Scientist: The target is citrate lyase holo-[acyl-carrier protein] synthase from Bifidobacterium: MILDSGQPQSLEAILEGRQWREDAQRSLMDEFPESTVVAIKLNTPGAIKTNAALRAIFRAGLAEFADRAQDEGFCDERWHVYISRATGPEAFVVYKDDWRWVKAVAVRFEDASAMGRLFDIDVMRHGQVGQLSRTDLGMPQRRCLVCSRPAKECARSQTHSAQELKEAVERRYLDYCGTAARRLRCAAKLSGDRAGRASVDGANPAPTEEFGHV

The starting minibinder is: MRVRRIIFEFSPSDPDIEVTVSWRGFTLTVPPDGRAKEVTAAPRGVRAFVTEEDGRVRLEIEIED

The predicted pose of the binder on its target:
């Protein structure tokens, strides 16, 4: 299973990573005080926070989010960063657009994308306390990975075992892989071609779905 | 012309860091064992500096608007 491969992270390392993220967010807000800062990360169960599959999922989600942002017509600062940490992949993007609009797009991505439920996208701006929430926009709470209850309620009551949560992630990943394979076969037949094929992601050093539409 | 400076600090407990910065279609990757050196992107002015002090790694990214 994808959540069984990699180096487990201690609680101390995870908490240190949270502090690091908060500091990074503050630095970005100070440098872009008139803009919206977006922090993108995975929210997966268990102590393994990164591996090749999780990094590939993360990069694919970044590309999809960038496509959604482009379709909405967001005006970015043209600055993006990806940071691969032992405690998980992280990304930061800065947009000139209103933070409520940016949050609405982030919520739609999290809810509608095949792997979106595994993402946790924080949206914030300089001079505001905390990040925007779904309830600030009148949008539904996140749903549990396993059932239809709000995720916070399931987590608080410990309704599902760690194994059940990991299996739910695995099922979503397998469904995503099946759908992606079907889409790739369809696209290949329609285009019939070549350039984007580039040895199927080059020398296959790593999955290379660059952030955004290169 | 504005120069922005973004700073990331890492603890020694996270030694296998990989950082990739994309700016205006140019991509800069800073290796985890990088030295205190400047890596200059094309004419659009992205520079990265990696320094180490007291076991903490500091990555400074300069962006020229």
């Amino acid at each position: 299973m994808i959540l069984d491969s990699g180096q487990p992270q201690s609680l101390e390392a995870i908490l240190e990573g949270r502090q690091w993220r908060e500091d990074a967010q503050r630095s970005l807000m100070d440098e872009f005080p008139e803009s919206t800062v977006v922090a993108i990360k995975l929210n997966t169960p268990g102590a393994i926070k990164t591996n090749a599959a999780l990094r590939a999922i993360f990069r694919a989600g970044l590309a999809e989010f960038a496509d959604r942002a482009q379709d909405e017509g967001f005006c970015d600062e043209r600055w993006h960063v990806y940071i691969s940490r032992a405690t998980g992949p992280e990304a930061f993007v800065v947009y000139k657009d209103d933070w409520r609009w940016v949050k609405a797009v982030a919520v739609r991505f999290e809810d509608a994308s095949a792997m979106g439920r595994l993402f946790d996208i924080d949206v914030m701006r300089h001079g505001q306390v905390g990040q925007l929430s779904r309830t600030d926009l009148g949008m539904p709470q996140r749903r549990c990975l396993v059932c239809s209850r709000p995720a916070k309620e399931c987590a608080r009551s410990q309704t599902h075992s760690a194994q059940e949560l990991k299996e739910a992630v695995e099922r979503r990943y397998l469904d995503y892989c099946g759908t992606a394979a079907r889409r790739l076969r369809c696209a290949a037949k329609l285009s019939g071609d070549r350039a984007g094929r580039a040895s199927v992601d080059g020398a296959n050093p790593a999955p290379t779905e660059e952030f955004g539409h290169v | 012309m504005r120069v922005r400076r973004i700073i990331f600090e890492f603890s020694p407990s996270d030694p296998d860091i990989e950082v990739t910065v994309s700016w205006r279609g140019f991509t800069l990757t800073v290796p985890p064992d990088g030295r205190a050196k400047e890596v200059t992107a094309a004419p659009r002015g992205v520079r990265a500096f990696v320094t180490e002090e007291d076991g903490r790694v500091r990555l400074e990214i300069e962006i020229e608007d």

Colleague: Every structure and outcome here is computed, with nothing measured in a lab.

Scientist: What's the binding verdict on R4K, R5K and F10P in the binder?

Colleague: Unfavorable: weaker predicted binding, with no reliable pose. In the starting design, our baseline, R4 hydrogen-bonds to the backbone of target E31 and rests on target F32, while R5 only grazes E31. F10 packs against target W20 and I83. Proline removes that aromatic ring and fits poorly in a strand, so I suspect it most, though the lysines may contribute.

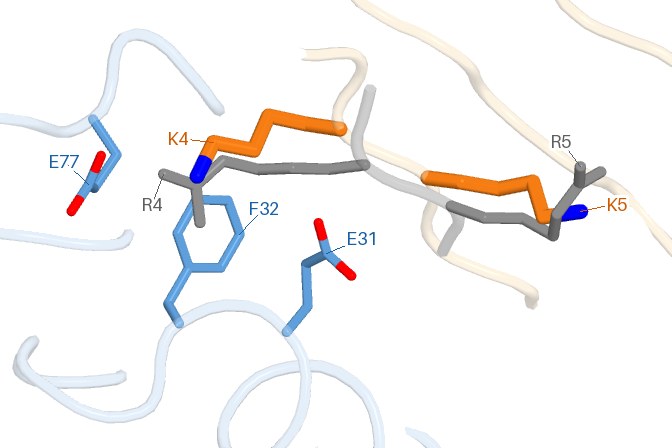
R4K and R5K near target E31, F32 and E77, with old side chains gray, new ones orange and target residues blue. These views use one predicted model apiece and draw its polar contacts as dashes; the text goes by what most predictions agree on, which may be fewer bonds.

Scientist: Where does the S11D, D14N variant land relative to the baseline?

Colleague: Below it in the predictions, without a trustworthy pose. In this binder loop, S11 hydrogen-bonds to target E16, and D14 makes a salt bridge with target R85 and a hydrogen bond to the backbone of A86. Aspartate at 11 could repel E16, and neutral asparagine cannot keep the salt bridge. Either might explain it.

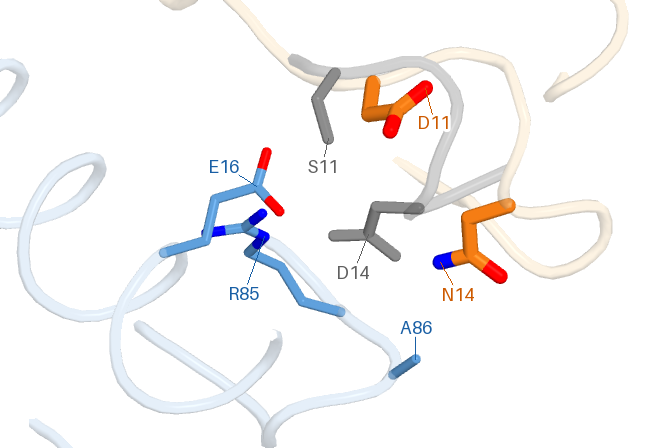
D14N and S11D, overlaid on the baseline pose, with target E16, R85 and A86.

Scientist: Do I6D and E18Y hurt binding?

Colleague: Yes, the predicted loss is large, and the pose becomes uncertain. Binder I6 sits against a hydrophobic patch of target L28, F32 and W79, where a charged aspartate would probably be costly to bury. Binder E18 pairs with target S84 through backbone atoms, which tyrosine could in principle still do, but the effects aren't separated.

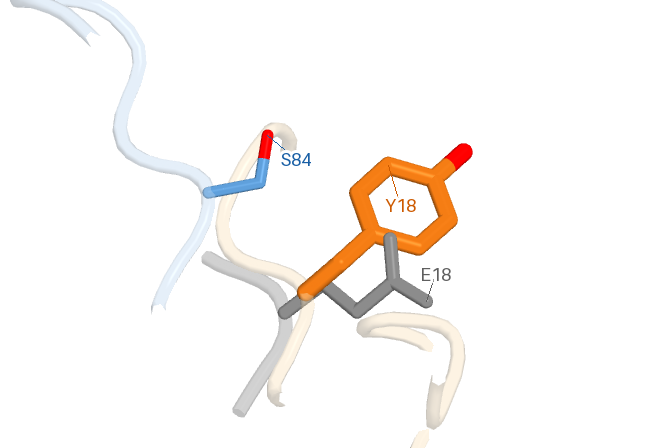
E18Y beside target S84.

Scientist: Is the I6R, S13Y variant a stronger binder?

Colleague: No, it's predicted to be weaker, and it has no dependable pose. Arginine brings the opposite charge to the same hydrophobic patch, while tyrosine replaces a small loop serine that hydrogen-bonds to target E16. The patch may dislike charge of either sign, although S13Y could share the blame.

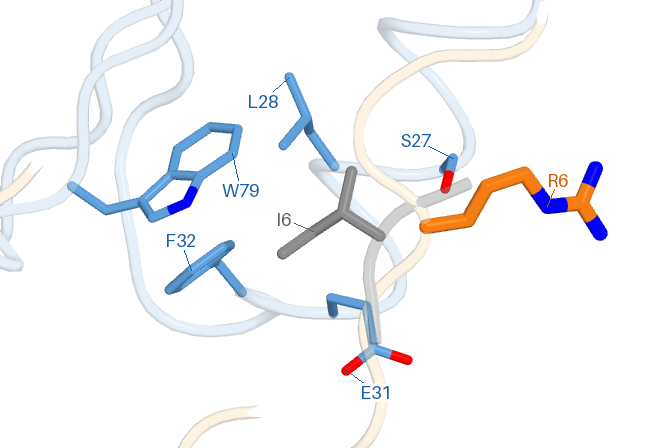
I6R, overlaid on the baseline pose, with target S27, L28, E31, F32 and W79.

Scientist: What's the verdict on P32L?

Colleague: Favorable: stronger predicted binding, so this becomes the baseline. Binder position 32 lies in a loop, and neither proline nor leucine makes lasting contact with the target. The contacts don't explain the gain, which might come through the binder's own fold.

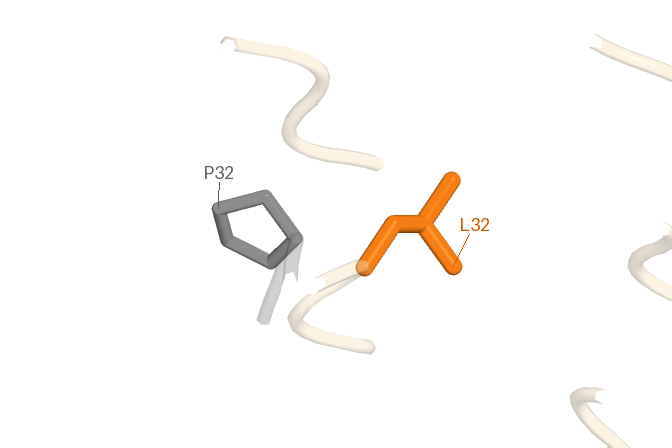
P32L, with no target residue near enough to draw.

Scientist: Where do I6H, E18T and T27H land?

Colleague: Below the baseline, as computed. Binder H6 still touches target L28 and W79 and adds contact with S27 and a hydrogen bond to E31, but it loses F32. Nearby, binder R4 and R5 lose their hydrogen bonds to E31. T18 keeps the backbone pairing with target S84, while H27 gives up threonine's hydrogen bond and packing with target T208. A polar ring may suit the hydrophobic patch less well than isoleucine, but no change is isolated.

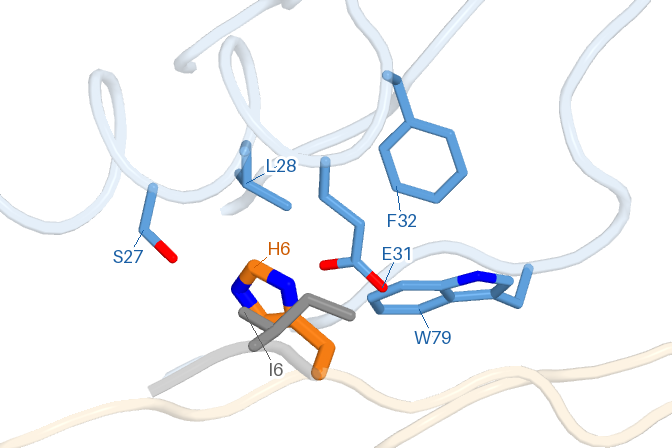
I6H among target S27, L28, E31, F32 and W79.

Scientist: Do V19H and R24F hurt?

Colleague: Yes, predicted binding falls sharply, and no convincing pose emerges. Binder V19 packs against target I83 from the strand that pairs with the target, and histidine may be too bulky and polar there. R24F removes a positive charge near target R78, which sounds helpful, but any benefit is hidden in this combination.

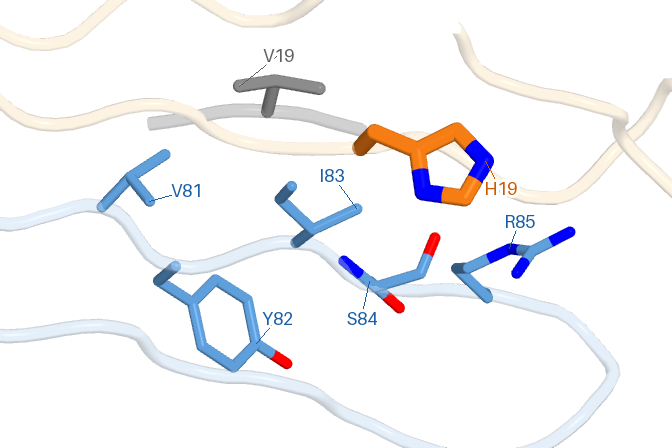
V19H, overlaid on the baseline pose, along target V81 through R85.

Scientist: Is the I7L, S22D variant stronger?

Colleague: No, it's expected to bind about as well, and the baseline stays. Binder position 7 keeps its backbone hydrogen bond to target S27. Position 22 keeps its backbone pairing with target H80, though aspartate loses serine's packing there. Both residues bond through the main chain, which may be why these swaps are tolerated.

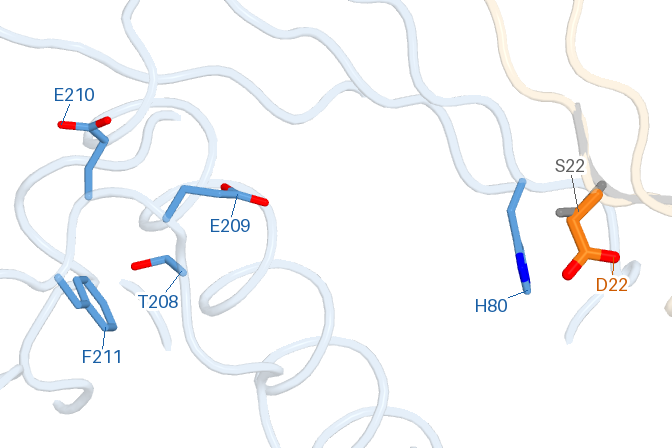
S22D with target H80 and T208 through F211.

Scientist: What's the verdict on R35D and I63L?

Colleague: Favorable in the predictions, and both carry forward. Binder loop position 35 has no persistent target contact before or after. At 63, isoleucine touches target F32 and W79, whereas leucine keeps only W79. These contacts offer no clear reason for the improvement, and I can't assign it to either change.

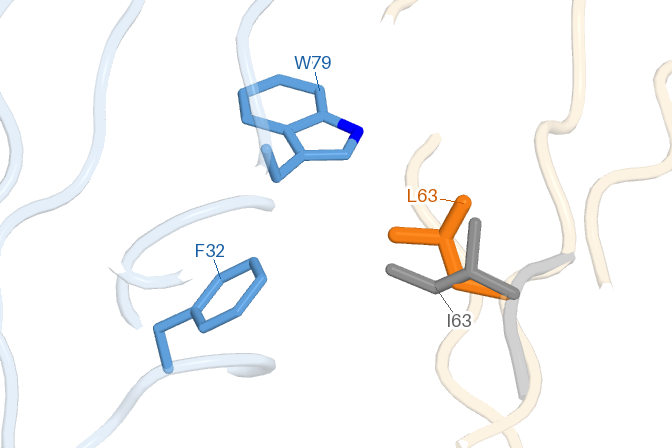
I63L next to target F32 and W79.

Scientist: Where does S11K with V21M land?

Colleague: Above the baseline in predicted binding, so it takes over. Binder S11 has no stable contact by this stage, while lysine packs against target E16, whose negative charge may suit it, although no salt bridge appears. At binder position 21, packing shifts from target W79 to V81. Flexible methionine may fit that hydrophobic surface well, but the credit belongs to the pair.

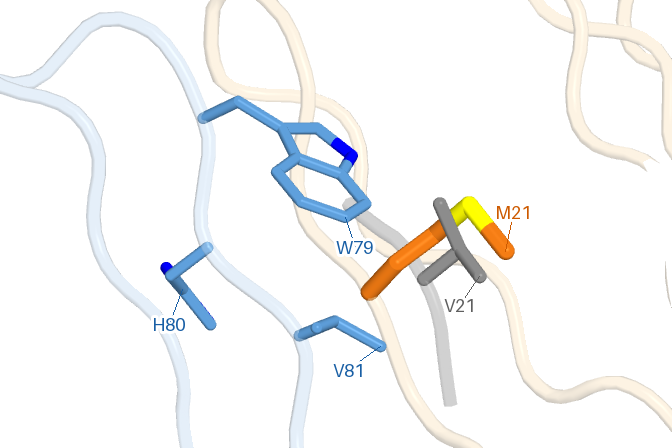
V21M beside target W79, H80 and V81.

Scientist: Do T20I and W23A hurt?

Colleague: Yes, they weaken predicted binding. Binder I20 keeps the backbone pairing with target Y82 and adds packing against it. But binder W23 covers target F32, R78 and W79, and alanine only brushes the last two. Losing that broad ring is the likely cost, even though binder I6 gains contact with F32 and F8 with target V81.

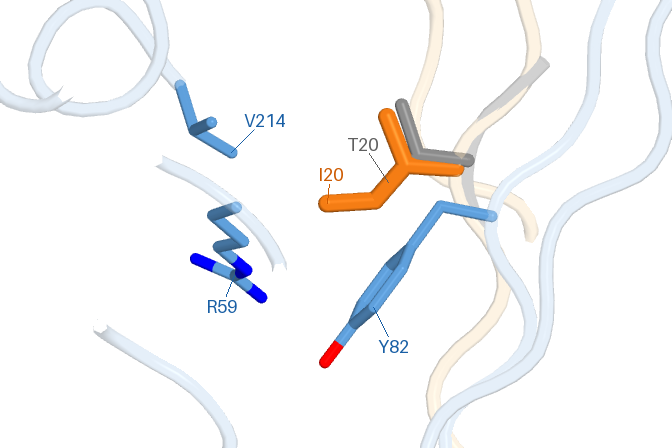
T20I near target R59, Y82 and V214.

Scientist: Is the E18R, V19E variant stronger?

Colleague: No, it's predicted to be much weaker, with no credible pose. In the baseline, binder E18 forms a salt bridge with target R59 as well as pairing with S84, so arginine would set like charges together. V19E puts a charge where valine packs against target I83. Both are plausible causes.

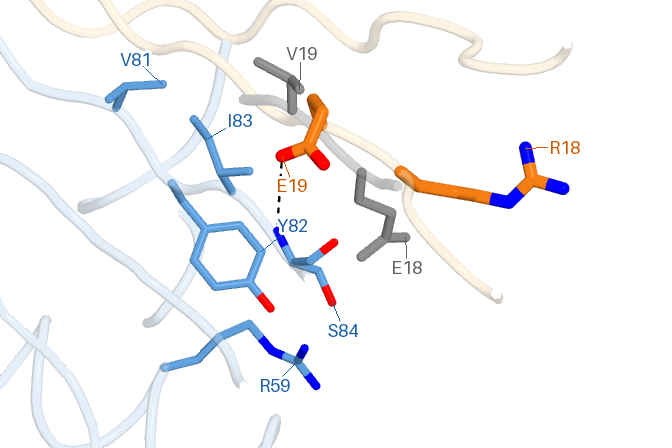
E18R and V19E with target R59 and V81 through S84.

Scientist: What's the verdict on R4D and W23H?

Colleague: Strongly unfavorable for predicted binding. Binder D4 stays on target F32 and gains a salt bridge with R78, but it loses arginine's bonds to E31 and E34 and puts its own negative charge near E31. Binder H23 hydrogen-bonds to the R78 backbone without replacing tryptophan's packing. Elsewhere, binder D65 loses its salt bridge with R78, and K11 and D14 lose contacts with target E16 and A86. The new polar bonds, and some extra packing by binder I6 and M21, apparently cannot compensate.

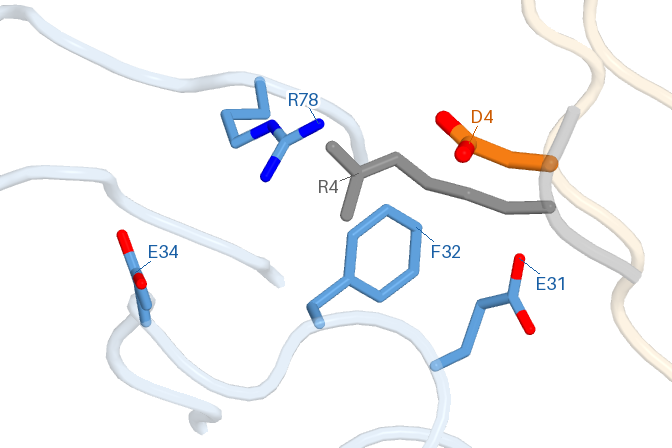
R4D among target E31, F32, E34 and R78.

Scientist: Where do R5K and S22Y land?

Colleague: Below the baseline, according to the prediction. Binder K5 keeps the backbone hydrogen bond to target E31, and Y22 both pairs with and packs on target H80, just as serine does. The contacts leave this drop unexplained.

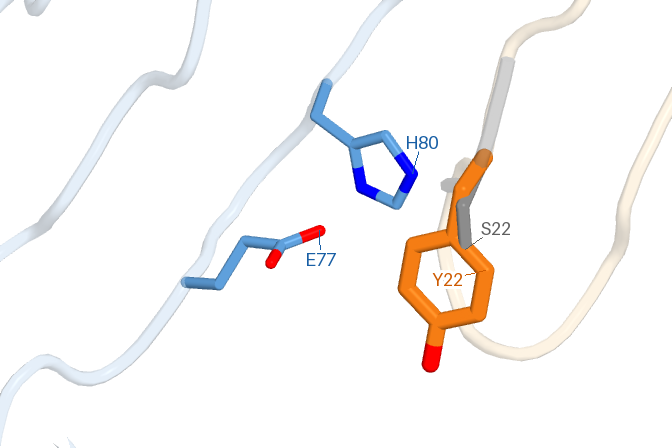
S22Y near target E77 and H80.

Scientist: Does K11P hurt?

Colleague: No, predicted binding is essentially unchanged, so the baseline keeps its lysine. Proline only skims target E16 and R85. Binder M21 gains packing on target W79, while binder E9 loses its backbone hydrogen bond to target W20 and E18 its salt bridge with R59. Since this change comes alone, it suggests the lysine's charge isn't essential.

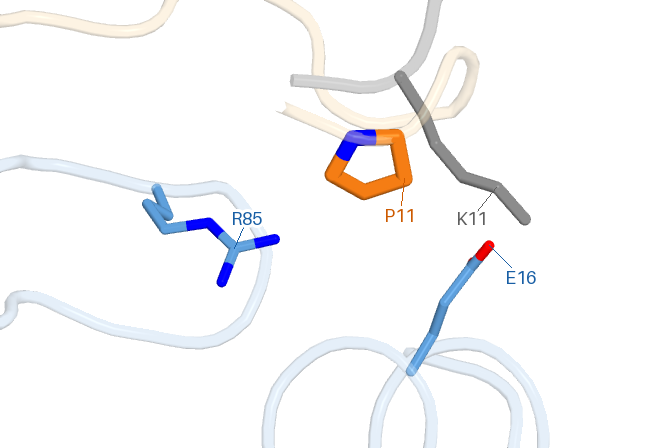
K11P with target E16 and R85.

Scientist: Is the R4Y, K11P, D14E variant stronger?

Colleague: Yes, it's predicted to be stronger, and it becomes the baseline. Binder Y4 packs on target E31 and F32 and hydrogen-bonds to R78, giving up arginine's bonds to E31 and E34 but also its like-charge clash with R78. P11 now rests on target E16. The longer E14 keeps the R85 salt bridge and A86 hydrogen bond, and adds packing on A86. Binder I6 gains contact with F32 as W23 loses it. K11P alone makes no real difference, so the gain probably involves R4Y, D14E or their interplay with the proline.

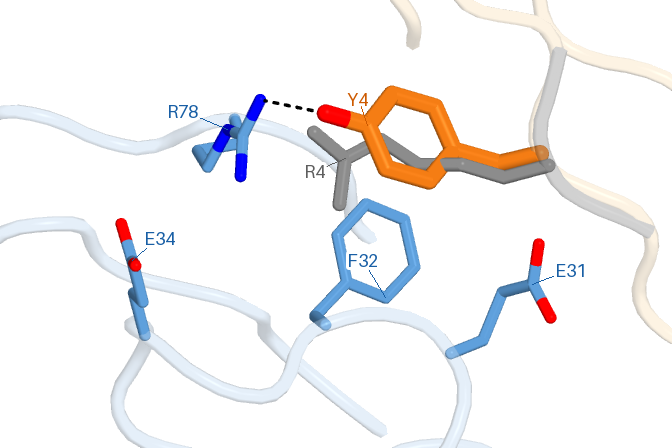
R4Y among target E31, F32, E34 and R78.

Scientist: Which design is best overall?

Colleague: That one, with a confidently modelled interface and far better predicted binding than the start. It carries R4Y, S11P, D14E, V21M, P32L, R35D and I63L: MRVYRIIFEFPPSEPDIEVTMSWRGFTLTVPLDGDAKEVTAAPRGVRAFVTEEDGRVRLEIELED

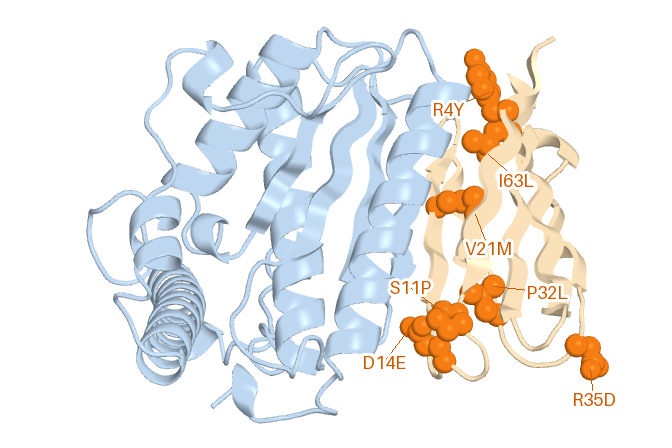
The whole final complex, target pale blue and binder pale orange, with side chains that differ from the start as orange spheres.

Scientist: So what does this target want from a binder?

Colleague: The predictions favor a binder strand, residues 18 to 22, paired backbone to backbone with target H80, Y82 and S84, with hydrophobic side chains around it. Binder I6 covers target L28, F32 and W79, and F8 and F10 pack against W20 and I83. V19 meets I83, M21 meets V81, and W23 and L63 lie on W79.

Around that core, they favor acidic residues facing the target's arginines: binder E14 with R85, E18 with R59 and D65 with R78. Tyrosine appears to suit binder position 4, offering a ring for F32 and a hydrogen bond to R78, while position 11 accepts lysine or proline.

They argue against charged or polar residues at binder positions 6 and 19, smaller side chains at 23, proline at 10, and losing the negative charge at 14 or 18. Those warnings all come from combined changes, so each is an inference about what is expected to weaken binding.